The target is an excisionase from Megasphaera. The binder, a nanobody, is modelled against a mostly helical site that mixes hydrophobic patches with charged side chains.

Target sequence: MANIPDIKVKIVYDSMPELITVPELAKKLKTSQGFVHKLIQLKMLPAINFGRYPRVSKFKLNEFLEYYEGKDLVALVKAAERNTDNENKD

Starting nanobody: EVQLVESGGGVVQPGRSLRLSCAASGFEIGLFFMHWVRQAPGKGLEWIGNINPILTTDYNPSLKSLVTISRDDSTNTLYLQMNSLRAEDTAIYYCARPRQGGDELAYWGKGTLVTVSS

The predicted pose of the binder on its target:
């Protein structure tokens, strides 16, 4: 009873770049699209510009999640916004 | 008040290594692309590289094999490791920061002088 098929080509989707849109990011992060736009505008989440529509690679999203694990992302965004406010007063 | 203070410069023999520090205050260093830039005597500014908020580095291709940028968020400090130093690496080394979310370097330290000499 030899039932071992040929080794199927295992498509490793993680090895291929996948570009993720803001609506998809918002779903994955369980947050608003507005918050995702802030992360990108503040350059806290690196993105590729497709004209007016940023894209984030799966690999950069994974690095982002790894780096911010255990950190208060909302507080960091508020700190970044305060930097913007202070810079505008200068 | 945003301040950037470089240190660790001095006179060093060719072939040696040197690590420069940039102490930041008035902001959280991990929220910015932080840059190193140098200026050799009588020459223009030369970009060395940067480190982004999630610790990804990018380097001037001509210097990539000789330099390493790192960051310590707990001490709010940026580092530049330089190896195999040559006379042509003699320069004032600056750390610099853009505006939040911006691309143009807006805040600079006073620089630290590195002299590579026998």
């Amino acid at each position: 009873m030899a039932n071992i098929p040929d080794i199927k080509v295992k498509i490793v989707y993680d090895s291929m770049p996948e570009l993720i849109t803001v609506p998809e990011l918002a779903k994955k992060l369980k947050t608003s699209q507005g918050f995702v736009h802030k992360l990108i505008q503040l350059k806290m989440l690196p993105a590729i510009n497709f004209g007016r529509y940023p894209r984030v690679s799966k690999f950069k999203l994974n690095e982002f999640l790894e780096y911010y694990e255990g950190k208060d992302l909302v507080a960091l965004v508020k700190a970044a916004e305060r930097n913007t406010d202070n810079e505008n007063k200068d | 008040e945003v301040q950037l203070v470089e240190s660790g410069g001095g006179v060093v023999q060719p072939g040696r290594s040197l690590r420069l520090s940039c102490a930041a205050s008035g902001f959280e260093i991990g929220l910015f692309f932080m840059h190193w830039v140098r200026q050799a005597p009588g020459k223009g500014l030369e970009w060395i590289g940067n480190i982004n908020p999630i610790l990804t580095t990018d380097y001037n291709p001509s210097l990539k094999s000789l330099v390493t940028i790192s960051r310590d968020d707990s001490t709010n400090t940026l580092y530049l490791q330089m190896n195999s130093l040559r006379a042509e690496d003699t320069a004032i080394y600056y750390c610099a920061r853009p505006r939040q979310g911006g691309d143009e370097l807006a805040y600079w330290g006073k620089g630290t002088l590195v002299t590579v000499s026998s």

Numbering is sequential along each chain and follows no antibody scheme. All structures and binding changes here are computed predictions rather than measurements. Each mutant is made from and compared with the baseline, the best design so far.

## Mutant 1: L31D

Leu31 in CDR1 rests against the target's Met44, Leu76, Ala79 and Ala80. Carrying L31D, the binder is predicted to be severely impaired. No reliable pose emerges, probably because a carboxylate is costly to bury against a nonpolar patch.

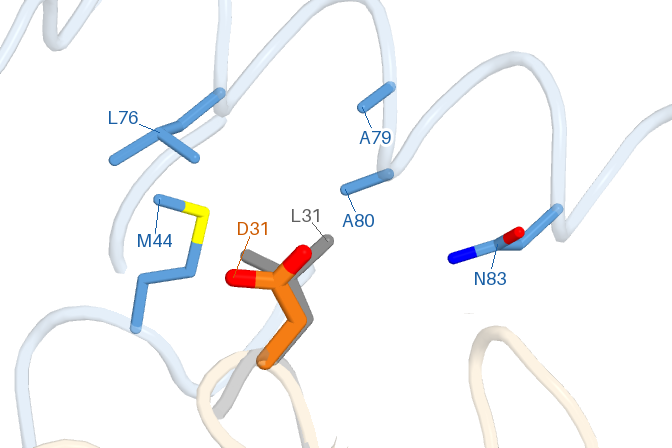
L31D overlaid on the earlier pose, with the old side chain gray, the new one orange, and target Met44, Leu76, Ala79, Ala80 and Asn83 blue. Only one of the repeated predictions is pictured each time, with dashes for its possible hydrogen bonds; the text counts only contacts that most of the models share.

## Mutant 2: D103E

Asp103 in CDR3 forms a salt bridge with target Lys43. Predicted affinity for D103E is essentially unaltered, so the baseline keeps Asp. Glutamate makes the same bridge, suggesting that the pairing tolerates extra length.

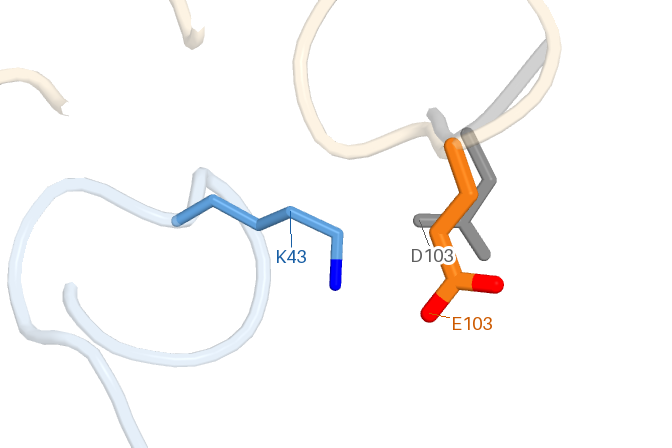
D103E beside target Lys43.

## Mutant 3: F32Y

Phe32 in CDR1 lies against target Asn83. With F32Y, modelled binding is sharply diminished. The complex is too uncertain to show why, though the added hydroxyl may lack room or a partner.

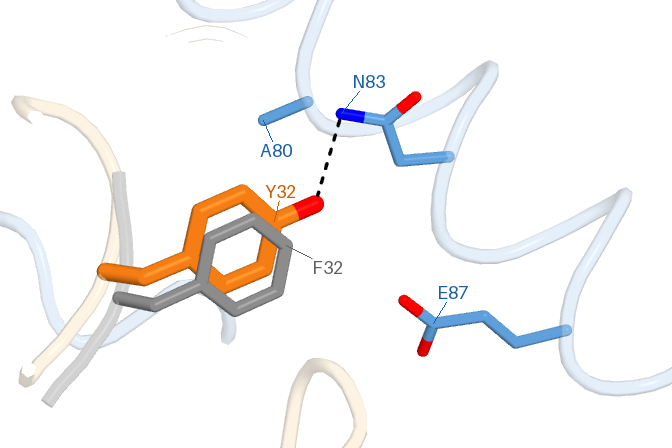
F32Y with target Ala80, Asn83 and Glu87.

## Mutant 4: Y107H

Tyr107 in CDR3 leans on target Glu87. The computed verdict on Y107H is a much poorer binder. It cannot be placed reliably; perhaps the smaller, more polar ring fails to replace tyrosine's packing surface.

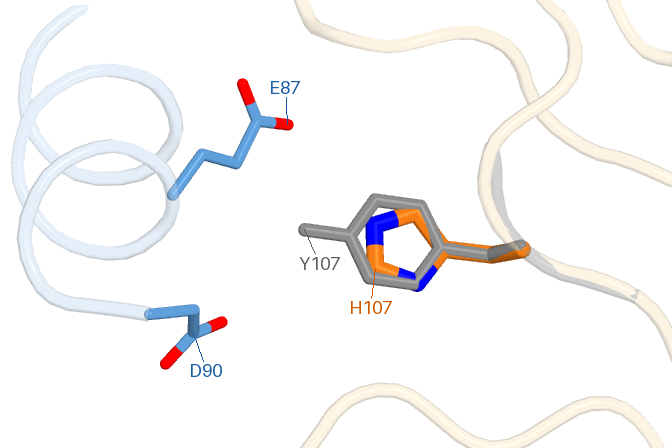
Y107H overlaid on the earlier pose, with target Glu87 and Asp90.

## Mutant 5: P53L

Pro53 in CDR2 contacts target Met44. Carrying P53L, the binder improves in predicted binding and becomes the baseline.

Leu53 reaches both Lys43 and Met44 of the target. Elsewhere, binder Leu31 loses Met44, Ile54 loses Phe64, and Gln100 loses its hydrogen bond to the Leu42 backbone. Leucine's longer reach, or a loop freed from proline's constraint, may outweigh those losses.

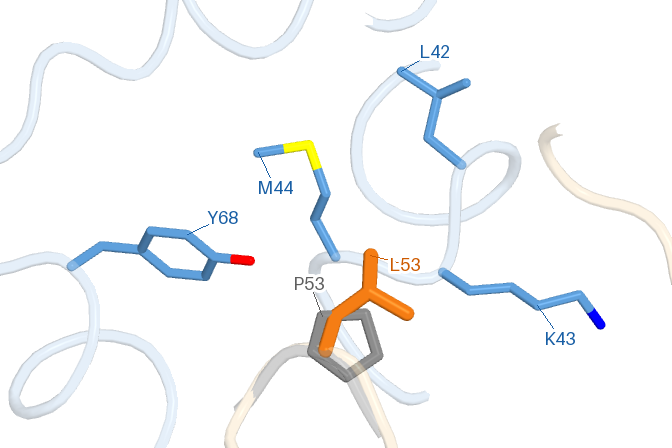
P53L with target Leu42, Lys43, Met44 and Tyr68.

## Mutant 6: L31N

Binder Leu31 now touches target Leu76, Ala79 and Ala80. Predicted affinity for L31N is badly compromised, with no dependable pose. Since neutral asparagine fails as aspartate does, the likely common problem is lost hydrophobic packing.

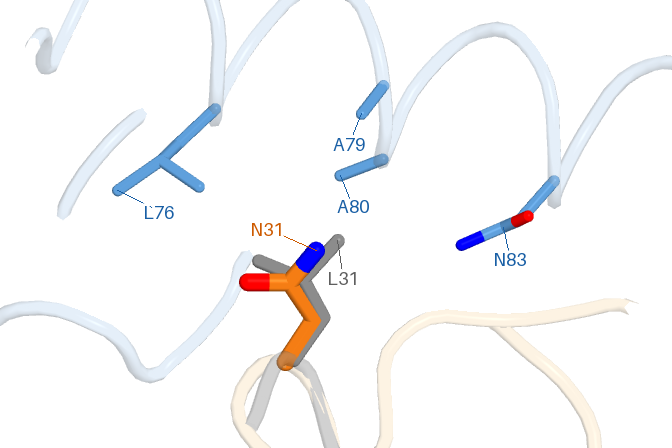
L31N overlaid on the earlier pose, with target Leu76, Ala79, Ala80 and Asn83.

## Mutant 7: L31I and D103N

Binder Leu31 covers that same patch, while Asp103 pairs with target Lys43. With L31I and D103N together, modelled binding is greatly diminished and the pose is uncertain. Isoleucine branches closer to the backbone, and asparagine removes the bridge's charge. Either or both could be responsible.

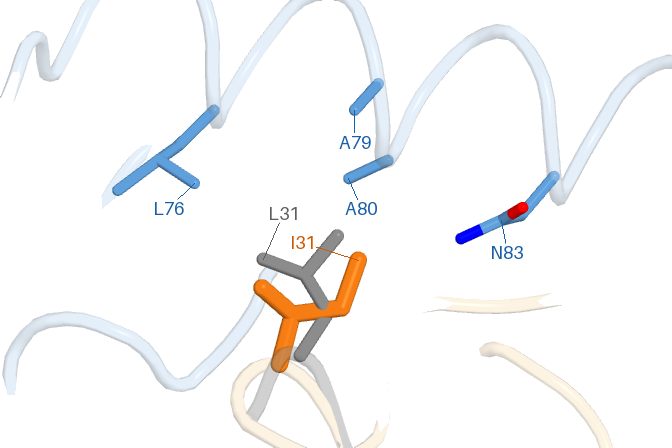
L31I overlaid on the earlier pose, with target Leu76, Ala79, Ala80 and Asn83.

## Mutant 8: F33I

Phe33 in CDR1 sits against target Lys43. The computed verdict on F33I is an improved binder, and the mutation joins P53L in the baseline. Ile33 touches the same lysine, so the contacts do not explain the gain. A smaller aliphatic group may simply fit better along the lysine's hydrocarbon stem.

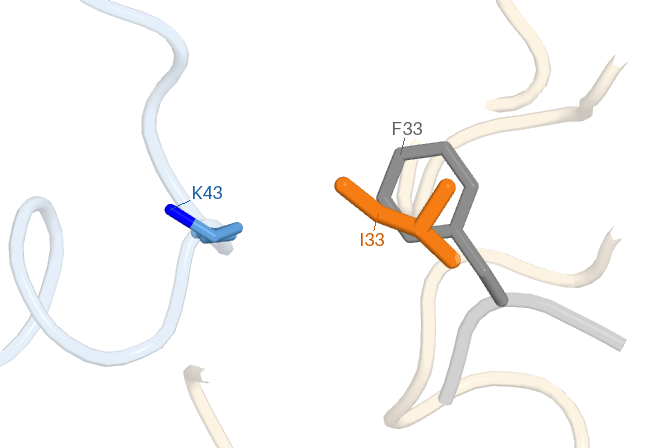
F33I beside target Lys43.

## Mutant 9: L55G

Leu55 in CDR2 lies against target Tyr67. Carrying L55G, the binder is predicted to be impaired relative to the baseline. Gly55 makes no persistent target contact, so the cost probably comes from lost packing and perhaps a floppier loop.

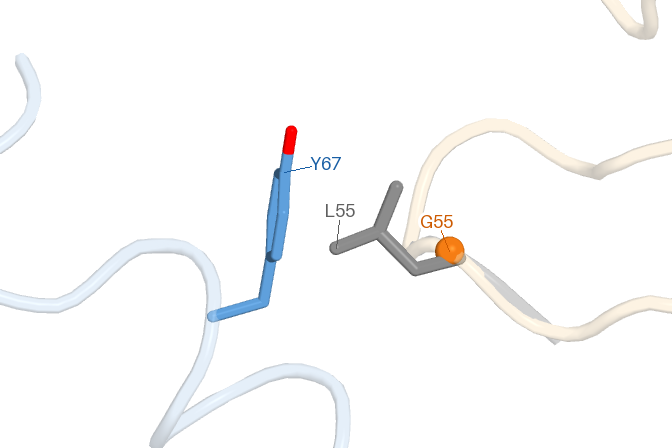
L55G beside target Tyr67.

## Mutant 10: Q100N

Gln100 in CDR3 touches target Ala80 and Asn83, hydrogen bonds to Asn83, and bonds through its own backbone to Glu87. Predicted affinity for Q100N is heavily compromised, and no convincing complex forms. Asparagine keeps the amide but is one methylene shorter, which may leave Asn83 out of reach.

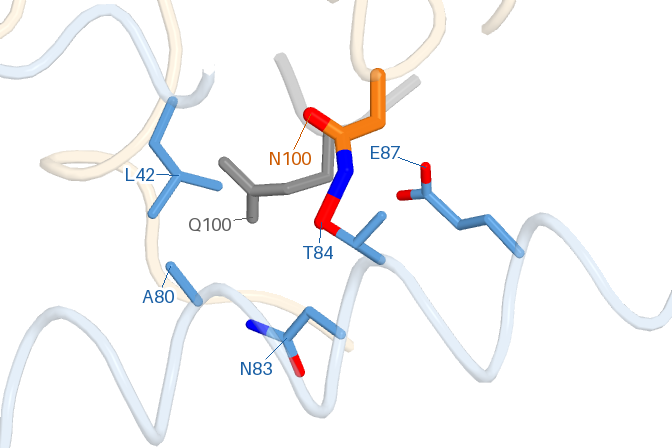
Q100N with target Leu42, Ala80, Asn83, Thr84 and Glu87.

## Mutant 11: L55D and G102F

Binder Leu55 contacts target Tyr67, while Gly102 in CDR3 only grazes Lys43. With L55D and G102F, modelled binding falls steeply, leaving no trustworthy pose. Aspartate plausibly sacrifices the packing that glycine also loses at position 55, but a bulky Phe102 could distort CDR3, and the effects cannot be separated.

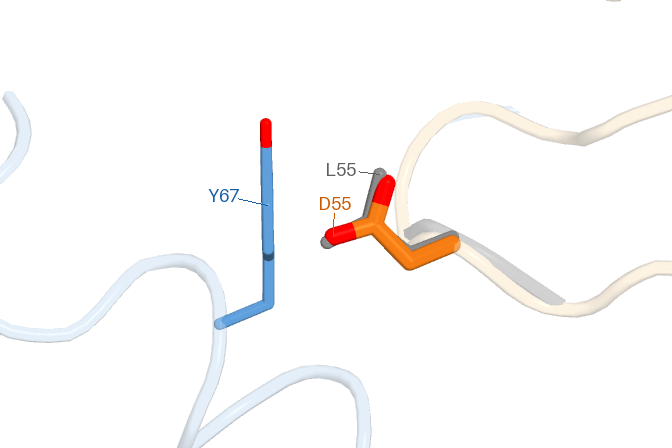
L55D overlaid on the earlier pose, beside target Tyr67.

## Mutant 12: Q100V

Binder Gln100 supplies both packing and hydrogen bonding around target Asn83. The computed verdict on Q100V is a far weaker binder, with no settled pose. Valine is short and has no amide; together with Q100N, this suggests the position needs glutamine's reach, probably along with its polar tip.

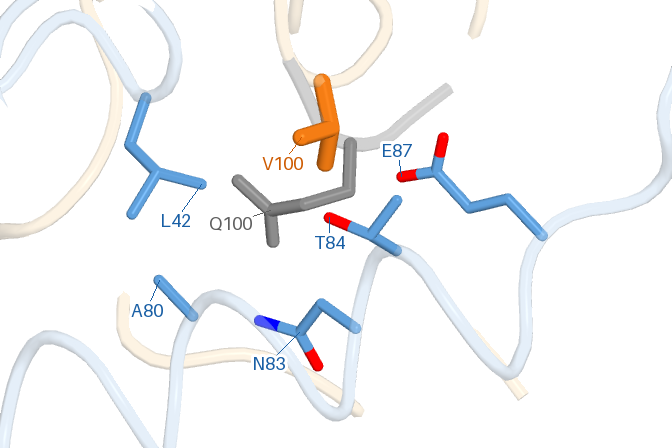
Q100V with target Leu42, Ala80, Asn83, Thr84 and Glu87.

## Mutant 13: I54F

Ile54 in CDR2 sits in a pocket lined by target Pro46, Glu63, Phe64, Tyr67 and Tyr68. Carrying I54F, the binder is expected to bind less well than the baseline.

Phe54 occupies the same pocket, and binder Leu31 and Gln100 regain their Met44 contact and Leu42 hydrogen bond, respectively. However, Ile33 and Leu53 lose target Lys43, and Thr56 loses its hydrogen bond to Lys60. The rigid ring may fit only by shifting its neighbours.

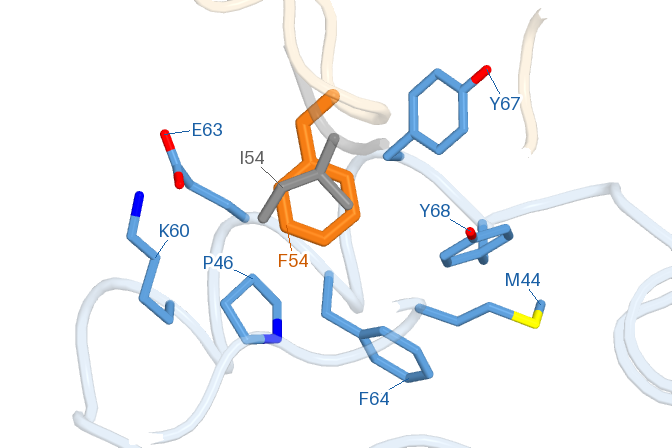
I54F with target Pro46, Lys60, Glu63, Phe64, Tyr67 and Tyr68.

## Mutant 14: R97I and G102Q

Arg97 in CDR3 forms a salt bridge with target Glu87, and Gly102 brushes Lys43. Predicted affinity for R97I with G102Q is severely compromised, and the placement is unreliable. Losing the bridge is a plausible cause, although adding a side chain at position 102 could also hurt.

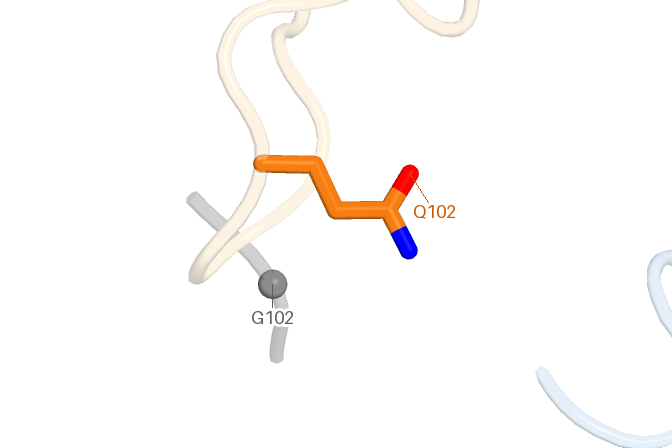
G102Q overlaid on the earlier pose, with no target residue near enough to draw.

## Mutant 15: G101I

Gly101 in CDR3 makes only glancing contact with target Gln41, Leu42 and Lys43. With G101I, modelled binding is drastically diminished. No clear pose is available to explain it, but isoleucine may be too bulky or unable to adopt the backbone angles this loop needs.

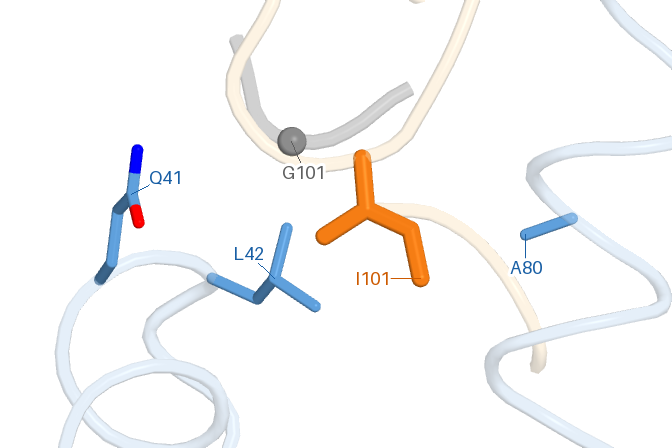
G101I with target Gln41, Leu42 and Ala80.

## Mutant 16: I54M and T56D

Binder Ile54 occupies the pocket around target Tyr67, while Thr56 hydrogen bonds to Lys60. The computed verdict on I54M with T56D is an improved binder, and both mutations are kept.

Met54 contacts target Pro46, Glu63, Phe64, Tyr67 and Tyr68. Asp56 forms a salt bridge with Lys60, despite the like charge of nearby Glu63, and binder Leu53 gains a backbone hydrogen bond to Tyr67. Flexible methionine may settle in more easily than phenylalanine, and the charge pair may help, but neither mutation is tested alone.

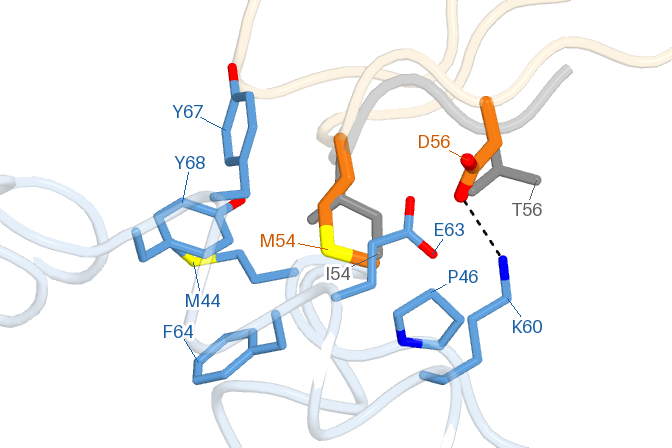
I54M and T56D with target Pro46, Lys60, Glu63, Phe64, Tyr67 and Tyr68.

## What the predictions favor

The best design carries F33I, P53L, I54M and T56D. It is predicted to bind far better than the starting nanobody, with a confidently modelled interface.

Final sequence: EVQLVESGGGVVQPGRSLRLSCAASGFEIGLFIMHWVRQAPGKGLEWIGNINLMLDTDYNPSLKSLVTISRDDSTNTLYLQMNSLRAEDTAIYYCARPRQGGDELAYWGKGTLVTVSS

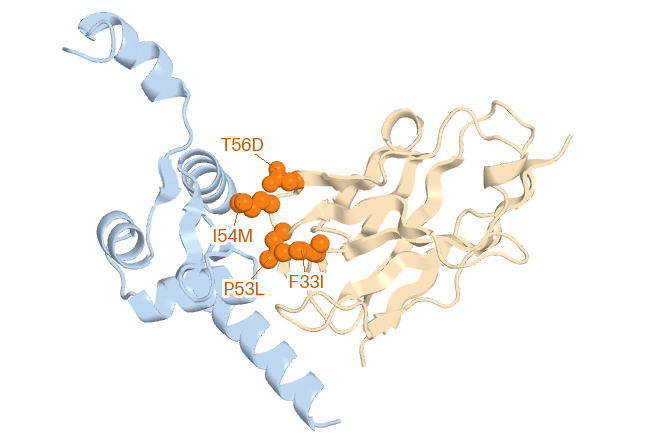
The final complex, with the target pale blue, the binder pale orange, and the side chains changed by F33I, P53L, I54M and T56D as orange spheres.

The predictions favor well-fitted nonpolar side chains in CDR1 and CDR2. That means Leu31 on the target's Leu76, Ala79 and Ala80, Phe32 against Asn83, Ile33 and Leu53 around Lys43, and Leu55 on Tyr67. Flexible Met54 in the aromatic pocket and acidic Asp56 beside target Lys60 are favored as a pair.

In CDR3, they favor keeping the long amide of Gln100, glycine at 101, tyrosine at 107, and either acid at 103 for target Lys43. Arg97 and Arg99 both pair with target Glu87 in the final model, though neither is changed on its own.

The models argue against polar residues at binder position 31, a hydroxyl at 32, phenylalanine at 54, smaller side chains at 55, 100 or 107, and bulk at 101 and possibly 102.